The target is nucleoside-diphosphate kinase from Bacillota.

Target sequence: MYYSFIMLKPDALERQLVLEIIERLKTNDIAIEILDYRLVNKELIFKHYAHVINEMGEVFKEMAAKAFVGKYVIPMIISSRDENIIANVRKAIGATDPSKAALGTIRSDLGNDSMEKAKLEHRSCENLIHASDSYESYLTESELWFGRDISQKYT

Starting nanobody, numbered sequentially along the chain: QVKLEESGGGLVQAGGSLRLSCAASGSISLITEVGWFRQAPGKEREFVADIKLSGGDTYYADSVKGRFTIYRDNYKNTVYLQMNSLKPEDTAVYYCNASNGEFLFYYWGQGTQVTVSS

Modelled complex:
């Protein structure tokens, strides 16, 4: 069994897309092992994006805080029989900018934002879901959101 | 941090040309695209042109296609907007925008005024 991490972002919850997204995972042969419903604070989200904040600095940090702090997310550990789960999940989700995501992906079919629109409105682009981009990111993110005792069960 | 400095704005007669520059400095290693937007008095800011720094793909608003050209040159940190056949309706403050499409962050410049007289 192979594992990855995803997190449903505040926009997915606010638009009531949680069940629709879960159905899309199931259609792609992806199972949910564990999920949580978490209120986000600064410490948690800054740890989640620590690498990006270190590279990009205060502008990204402020955008992440505005998008997440005081809002709810649904982190998940997911599984598949396919060793390529990390790549397969990211393909099913689609391009980071929903307006450029391929038809049939979660972000294309369910997303309603674009980077262009977000820039014009002076806000973060909303794209529904985060997915780990590597096994190392999976290990770090699953431990952050679920703790070591839980995350170790899914290695 | 990233800083963007626009220059090259000014007053020009209809039919004339201007070249805008957007110089980037600071922590620019993750910038993947640079573009131009404009805002006329009393109007919302609108897209003008964009260039992907990898591969050099360009995109233009319909209102400027064939008249404006976005490009980067051998100074890797500077993107230009060549504006030809200028019209009074091109009068606006022009803003540079640098962004990363993977991490969805962006930076705005302070803007440079372009005024096209009839």
């Amino acid at each position: 069994m192979y594992y990855s991490f995803i997190m449903l972002k505040p926009d997915a919850l606010e638009r009531q897309l949680v069940l629709e997204i879960i159905e899309r995972l199931k259609t792609n042969d992806i199972a949910i092992e564990i999920l949580d419903y978490r209120l986000v604070n600064k410490e948690l989200i800054f740890k989640h994006y620590a690498h990006v904040i270190n590279e990009m600095g205060e502008v990204f940090k402020e955008m992440a805080a505005k998008a997440f702090v005081g809002k709810y997310v649904i982190p998940m550990i997911i599984s598949s029989r396919d060793e390529n789960i990390i790549a397969n999940v990211r393909k099913a989700i689609g391009a980071t900018d929903p307006s450029k995501a391929a038809l049939g992906t979660i972000r294309s079919d369910l997303g309603n934002d674009s980077m262009e629109k977000a820039k014009l409105e002076h806000r973060s682009c909303e794209n529904l879901i985060h997915a780990s981009d590597s096994y190392e990111s999976y290990l770090t993110e699953s431990e952050l959101w679920f703790g070591r005792d839980i995350s170790q069960k899914y290695t | 941090q990233v800083k963007l400095e626009e220059s090259g704005g000014g007053l020009v007669q209809a039919g004339g040309s201007l070249r805008l520059s957007c110089a980037a400095s600071g922590s620019i290693s993750l910038i993947t695209e640079v573009g131009w937007f404009r805002q006329a008095p009393g109007k919302e800011r609108e897209f003008v042109a964009d260039i992907k720094l990898s591969g050099g793909d360009t995109y233009y608003a319909d209102s400027v296609k064939g008249r404006f050209t976005i490009y980067r040159d051998n100074y890797k940190n500077t993107v230009y907007l060549q504006m030809n056949s200028l019209k009074p309706e091109d009068t606006a403050v022009y803003y540079c925008n640098a962004s990363n499409g993977e991490f969805l962050f962006y930076y705005w410049g302070q803007g440079t005024q372009v005024t096209v007289s009839s």

All structures and effects on binding described here are computed predictions, not measurements.

## Variant 1: binder positions 101 and 103

Is p.Gly101Glu/p.Phe103Tyr predicted to make the starting nanobody a better binder?

Result: Yes, and it becomes the running best. In the binder's CDR3 loop, Gly101 only grazes target Thr96, whereas Glu101 forms a salt bridge with target Lys100. Tyr103 rests against target Val52, just as Phe103 does. The new charge pair is a plausible source of the gain, though the substitutions are not tested separately.

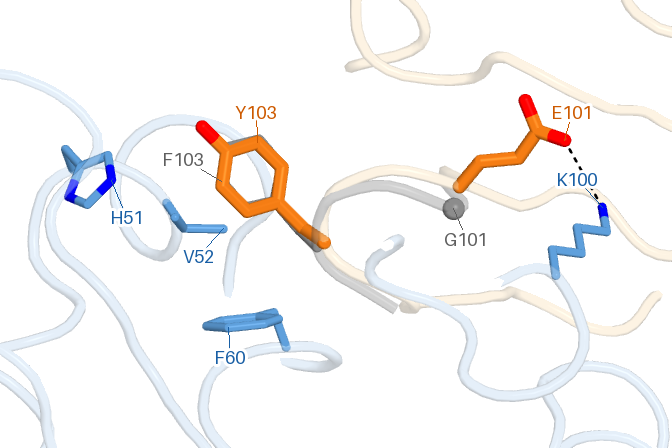
The p.Gly101Glu/p.Phe103Tyr sites near target Val52 and Lys100, with old side chains gray, new ones orange and target residues blue. Dashes in these pictures mark polar contacts in a single prediction; the text goes by what most predictions agree on, which may be fewer bonds.

## Variant 2: binder positions 99 and 106

Is predicted binding stronger or weaker with p.Ser99Ala/p.Tyr106Leu?

Result: Much weaker, so the running best stands. Alanine lacks the hydroxyl of Ser99, and the hydrogen bond to target Lys119 disappears. Leu106 still meets target Met115, Ala118 and Lys119, but loses the tyrosine's contacts with Met63 and Arg123 and its hydrogen bonds to the backbone of Ala118 and Arg123. Binder Asn97 and Tyr107 lose hydrogen bonds too, suggesting that the whole loop sits less securely.

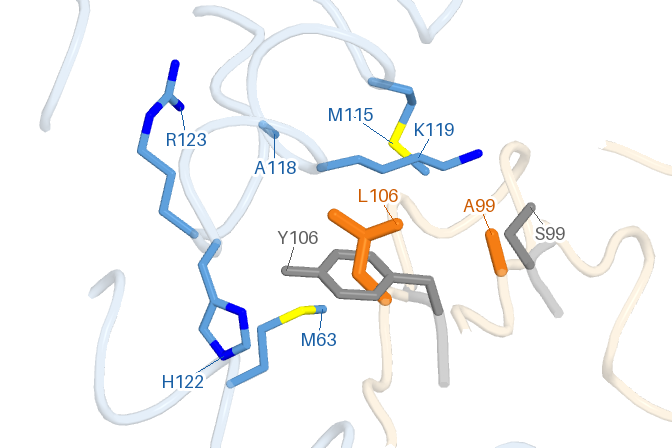
The p.Ser99Ala/p.Tyr106Leu sites with target Met63, Met115, Ala118, Lys119 and Arg123.

## Variant 3: binder positions 33 and 104

True or false: p.Glu33Tyr/p.Leu104Gly would boost the binder's predicted affinity.

Result: False; it goes down. Position 33, in CDR1, only brushes target Lys100 with either side chain. Leu104 nestles among target Thr96, Asp97, Met115 and Cys125, while Gly104 offers only a backbone hydrogen bond to Cys125. The salt bridge from binder Glu101 also goes. New hydrogen bonds from binder Ser27 and Ser29 to target Glu55 apparently cannot make up for these losses.

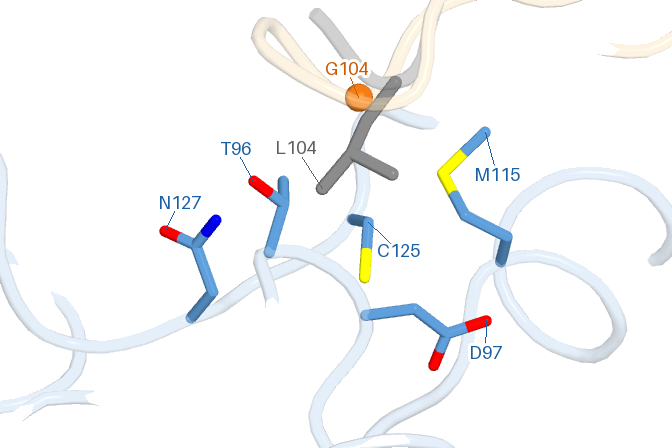
The p.Leu104Gly site with target Thr96, Asp97, Met115 and Cys125.

## Variant 4: binder positions 97 and 99

Is the nanobody expected to bind the target better with p.Asn97Gly/p.Ser99Met?

Result: No, far worse. In the running best, binder Asn97 and Ser99 both hydrogen-bond to target Lys119. Glycine has no side chain to offer the lysine, and methionine is a bulky, poor hydrogen-bonding partner. The variant cannot be placed reliably on the target, so its new contacts are unknown.

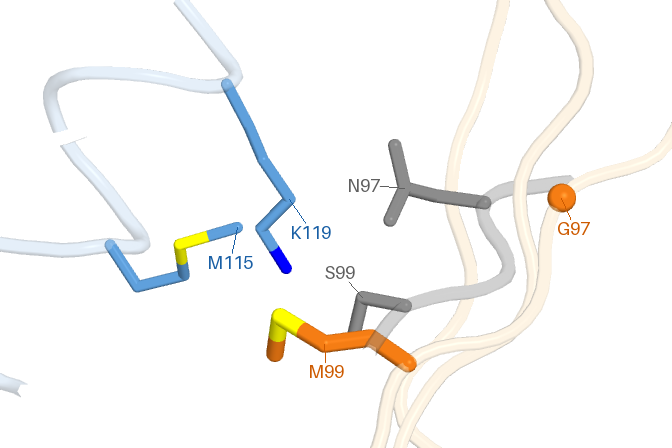
The p.Asn97Gly/p.Ser99Met sites with target Met115 and Lys119.

## Variant 5: binder positions 97 and 106

Does p.Asn97Tyr/p.Tyr106Phe make a better binder in the prediction?

Result: No, a far worse one, with no dependable binding arrangement. Tyr97 puts a large ring where a compact amide meets target Lys119. Phe106 keeps its ring but lacks the hydroxyl that presumably bonds to the backbone of target Ala118 and Arg123. Either change could be responsible.

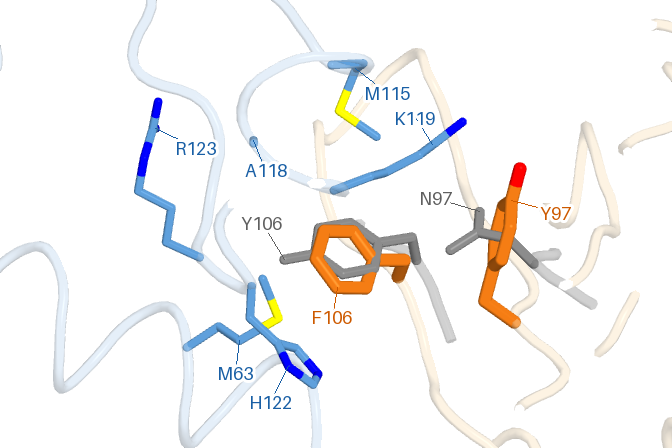
The p.Asn97Tyr/p.Tyr106Phe sites with target Ala118, Lys119 and Arg123.

## Variant 6: binder positions 99 and 103

Which word fits the modelled binding of p.Ser99Phe/p.Tyr103Asn: stronger or weaker?

Result: Weaker, by a wide margin. Phe99 cannot supply the serine's hydrogen bond to target Lys119, and Asn103 replaces a ring lying against target Val52 with a short polar group. The modelled complex is too uncertain to show new contacts, but both changes seem mismatched to their surroundings.

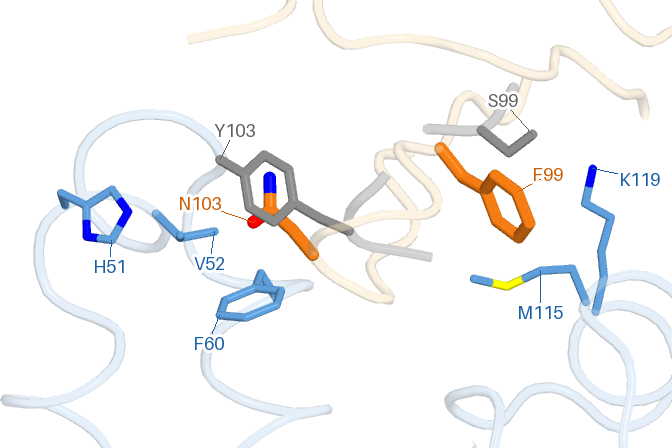
The p.Ser99Phe/p.Tyr103Asn sites with target Val52, Phe60 and Lys119.

## Variant 7: binder positions 103 and 105

True or false: computed affinity rises with p.Tyr103Leu/p.Phe105Asn.

Result: False; it falls. Leu103 keeps the contact with target Val52 and adds Met56, while Asn105 touches target Met56 and Phe60 as Phe105 does. Binder Ser27 and Glu102 even gain hydrogen bonds, so the contacts alone do not explain the drop. One possibility is that a polar amide at 105 gives up water for a greasy surface that cannot satisfy it.

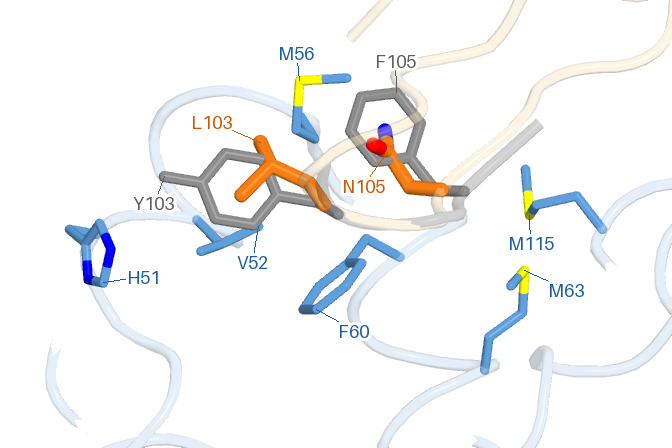
The p.Tyr103Leu/p.Phe105Asn sites with target Val52, Met56 and Phe60.

## Variant 8: binder positions 102 and 104

Does the prediction show better binding with p.Glu102Asn/p.Leu104His?

Result: No, much worse, and the binder's placement becomes uncertain. Glu102 only skims target Thr96 in the running best, so it has little visible contact to lose. Leu104 fits against target Thr96, Asp97, Met115 and Cys125, where a rigid, polar histidine may sit badly. That makes position 104 the likelier cause, without proving it.

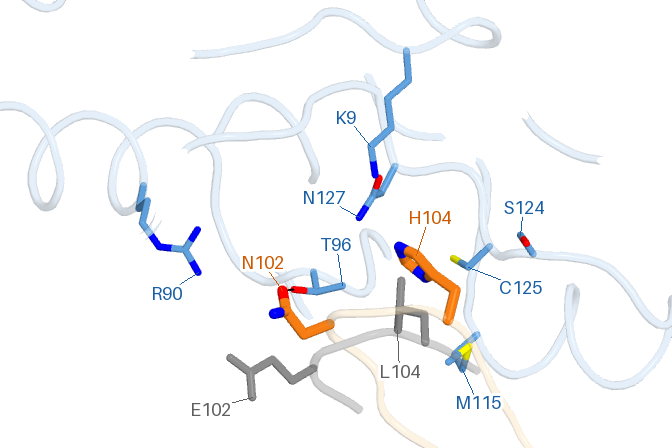
The p.Glu102Asn/p.Leu104His sites with target Arg90, Thr96, Met115 and Cys125.

## Variant 9: binder positions 97 and 107

Would p.Asn97Trp/p.Tyr107Met make this a better binder, as modelled?

Result: No, a much worse one, for which no trustworthy complex emerges. Tryptophan is far bulkier than the asparagine that bonds to target Lys119. Tyr107 lies against target Met56 and Val59 and hydrogen-bonds to the Met56 backbone; methionine could supply hydrophobic contact but has no hydroxyl. The variant thus probably removes polar anchors on separate parts of the target.

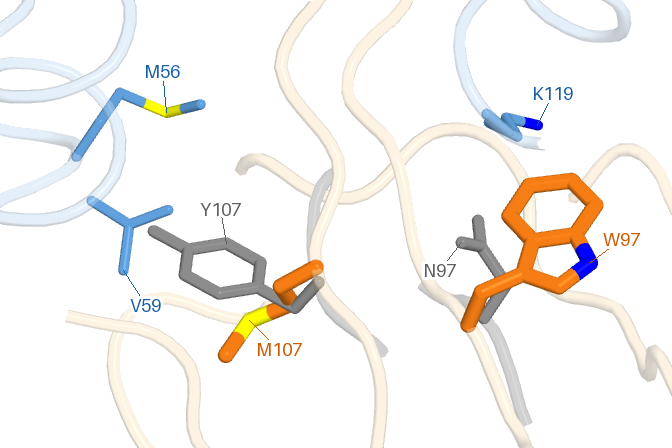
The p.Asn97Trp/p.Tyr107Met sites with target Met56, Val59 and Lys119.

## Variant 10: binder positions 33 and 105

Stronger or weaker: how is p.Glu33Asp/p.Phe105Val predicted to bind?

Result: Stronger, making it the new running best. Glu33 grazes target Lys100, and the shorter Asp33 has no steady contact. Phe105 touches target Met56 and Phe60, yet the smaller Val105 reaches Val59 and Met63 as well. Binder Tyr103 also gains contact with Phe60. A compact hydrophobic side chain may let the loop settle closer, although a contribution from Asp33 cannot be excluded.

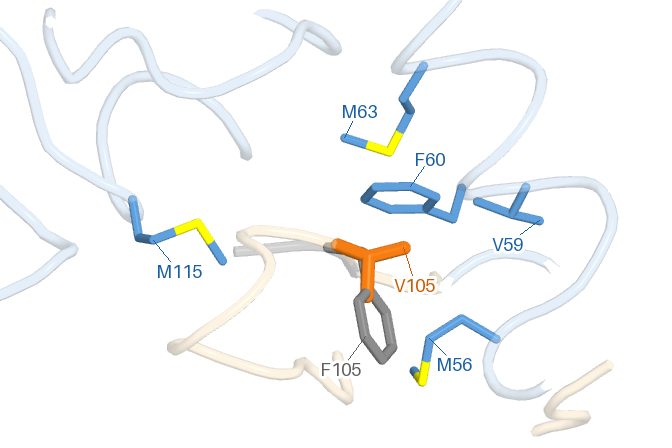
The p.Phe105Val site with target Met56, Val59, Phe60 and Met63.

## Variant 11: binder positions 34 and 102

True or false: p.Val34Ile/p.Glu102Arg is expected to raise affinity.

Result: False; it stays about level, and the running best is unchanged. Neither valine nor isoleucine at CDR1 position 34 makes steady contact with the target. Binder Glu102 now lies near the like-charged target Asp133, and Arg102 turns that pairing into a salt bridge. The contacts do not explain why this brings no gain, though water and salt often blunt surface charge pairs.

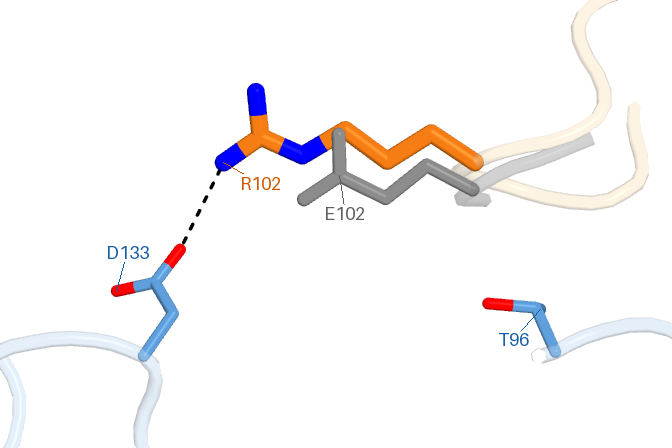
The p.Glu102Arg site with target Thr96 and Asp133.

## Variant 12: binder positions 105 and 106

Is the target bound better, in the prediction, with p.Val105Phe/p.Tyr106Trp?

Result: No, worse. The restored Phe105 touches the same target residues as Val105. Trp106 keeps the tyrosine's packing partners but loses its hydrogen bonds to the backbone of target Ala118 and Arg123. Binder Tyr103 also parts from target Phe60, and framework Trp108 from target His122. Larger rings seem no replacement for well-placed hydrogen bonds, though either substitution may contribute.

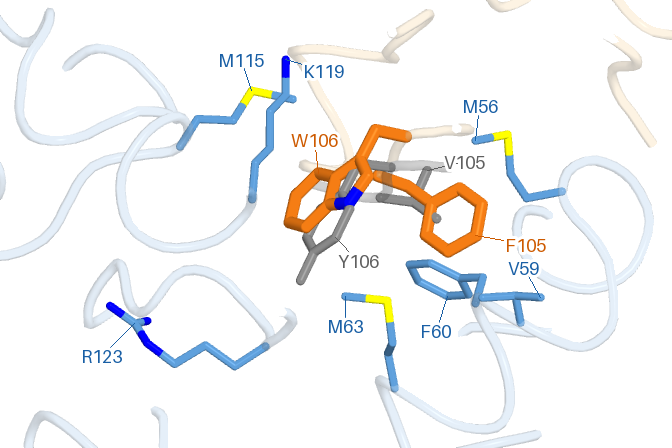
The p.Val105Phe/p.Tyr106Trp sites with target Met56, Phe60, Met63, Lys119 and Arg123.

## Variant 13: binder positions 101 and 106

Is p.Glu101Trp/p.Tyr106Phe computed to make a better binder?

Result: No, a far worse one. Trp101 lies against target Asp97, Lys100 and Met115, removing a like-charge pairing with Asp97 but sacrificing the salt bridge to Lys100. Phe106 stays in much the same place as the tyrosine, without its hydrogen bonds to the target backbone. Nonpolar contact apparently fails to repay the lost polar interactions.

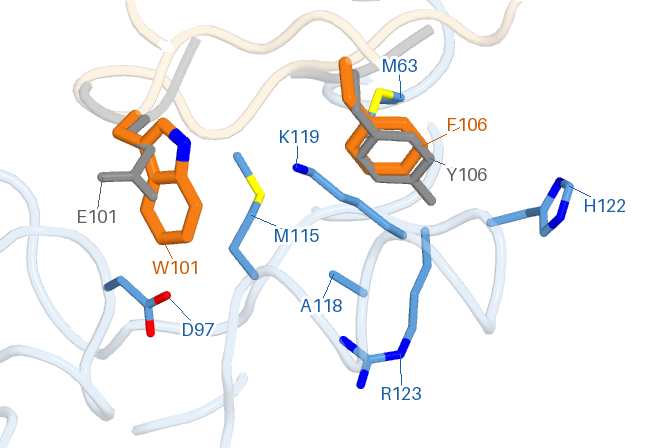
The p.Glu101Trp/p.Tyr106Phe sites with target Asp97, Met115, Ala118 and Arg123.

## Variant 14: binder positions 102 and 105

Does predicted binding come out stronger or weaker for p.Glu102Arg/p.Val105Pro?

Result: Weaker. Arg102 again bridges to target Asp133, and its backbone bonds to Thr96, but it also approaches the positive Arg90. Pro105 keeps target Met56 and Phe60 while losing Val59 and Met63, and binder Glu101 loses its salt bridge. Since Arg102 is tolerated in variant 11, suspicion falls on proline, whose ring constrains the backbone.

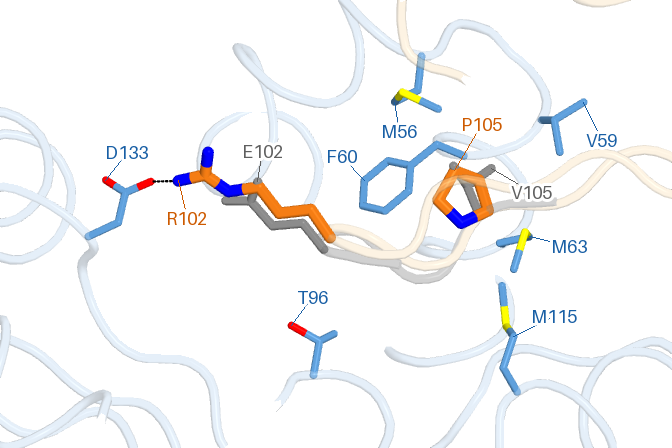
The p.Glu102Arg/p.Val105Pro sites with target Met56, Val59, Phe60, Met63 and Asp133.

## Variant 15: binder positions 30 and 34

True or false: p.Leu30Ile/p.Val34Thr would lift the modelled affinity.

Result: True, and it becomes the running best. In CDR1, Leu30 touches target Glu55 and Met56, while Ile30 touches only Met56. Thr34, like the valine, has no steady target contact. Elsewhere, binder Asp33 gains a salt bridge with target Lys119, and framework Phe47 loses contact with target Glu116. The benefit may be indirect, through a shift in CDR1 that brings Asp33 to the lysine.

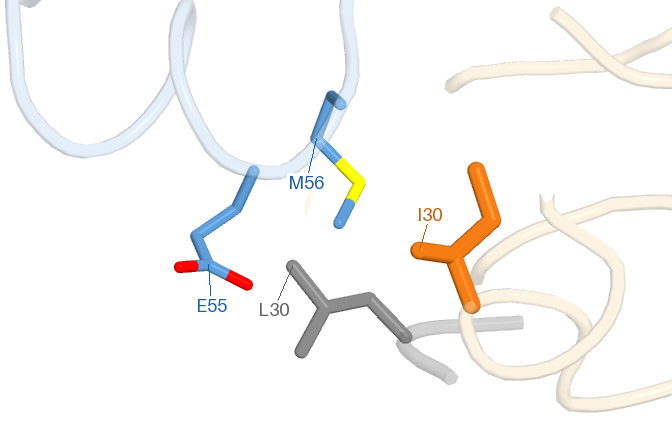
The p.Leu30Ile site with target Glu55 and Met56.

## What the predictions favor

The best design overall is variant 15, which carries p.Leu30Ile/p.Glu33Asp/p.Val34Thr/p.Gly101Glu/p.Phe103Tyr/p.Phe105Val. It has a confidently modelled interface and is predicted to bind far better than the starting nanobody.

Final sequence: QVKLEESGGGLVQAGGSLRLSCAASGSISIITDTGWFRQAPGKEREFVADIKLSGGDTYYADSVKGRFTIYRDNYKNTVYLQMNSLKPEDTAVYYCNASNEEYLVYYWGQGTQVTVSS

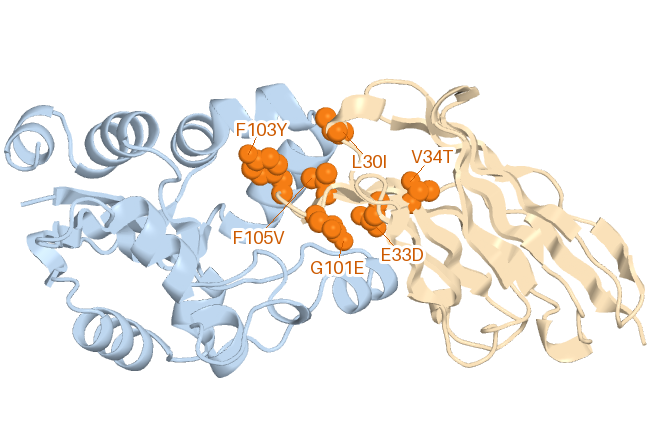
The whole final complex, with the target pale blue, the binder pale orange and side chains that differ from the start as orange spheres.

Because the substitutions come in pairs, preferences at single positions remain inferences. Around target Lys119, the predictions favor compact polar partners: binder Asn97 and Ser99, joined by Asp33. They also favor tyrosine at 106, bonding to the backbone of target Ala118 and Arg123, and at 107, bonding to the backbone of target Met56.

The target's helical patch of Val52, Met56, Val59 and Phe60 suits hydrophobic surfaces, supplied by binder Ile30, Tyr103 and the compact Val105. Binder Leu104 fits the neighboring site around target Met115 and Cys125. Charge preferences at binder 101 and 102 are less settled: the Glu101 salt bridge is not seen in the final complex, where Glu102 pairs with target Arg90, and arginine at 102 can be tolerated.

The predictions argue against replacing binder Asn97, Ser99 or Tyr106, since every variant that does so fares worse, usually far worse. They also discourage glycine or histidine at 104, asparagine or proline at 105, and trading hydrogen bonds for bulk.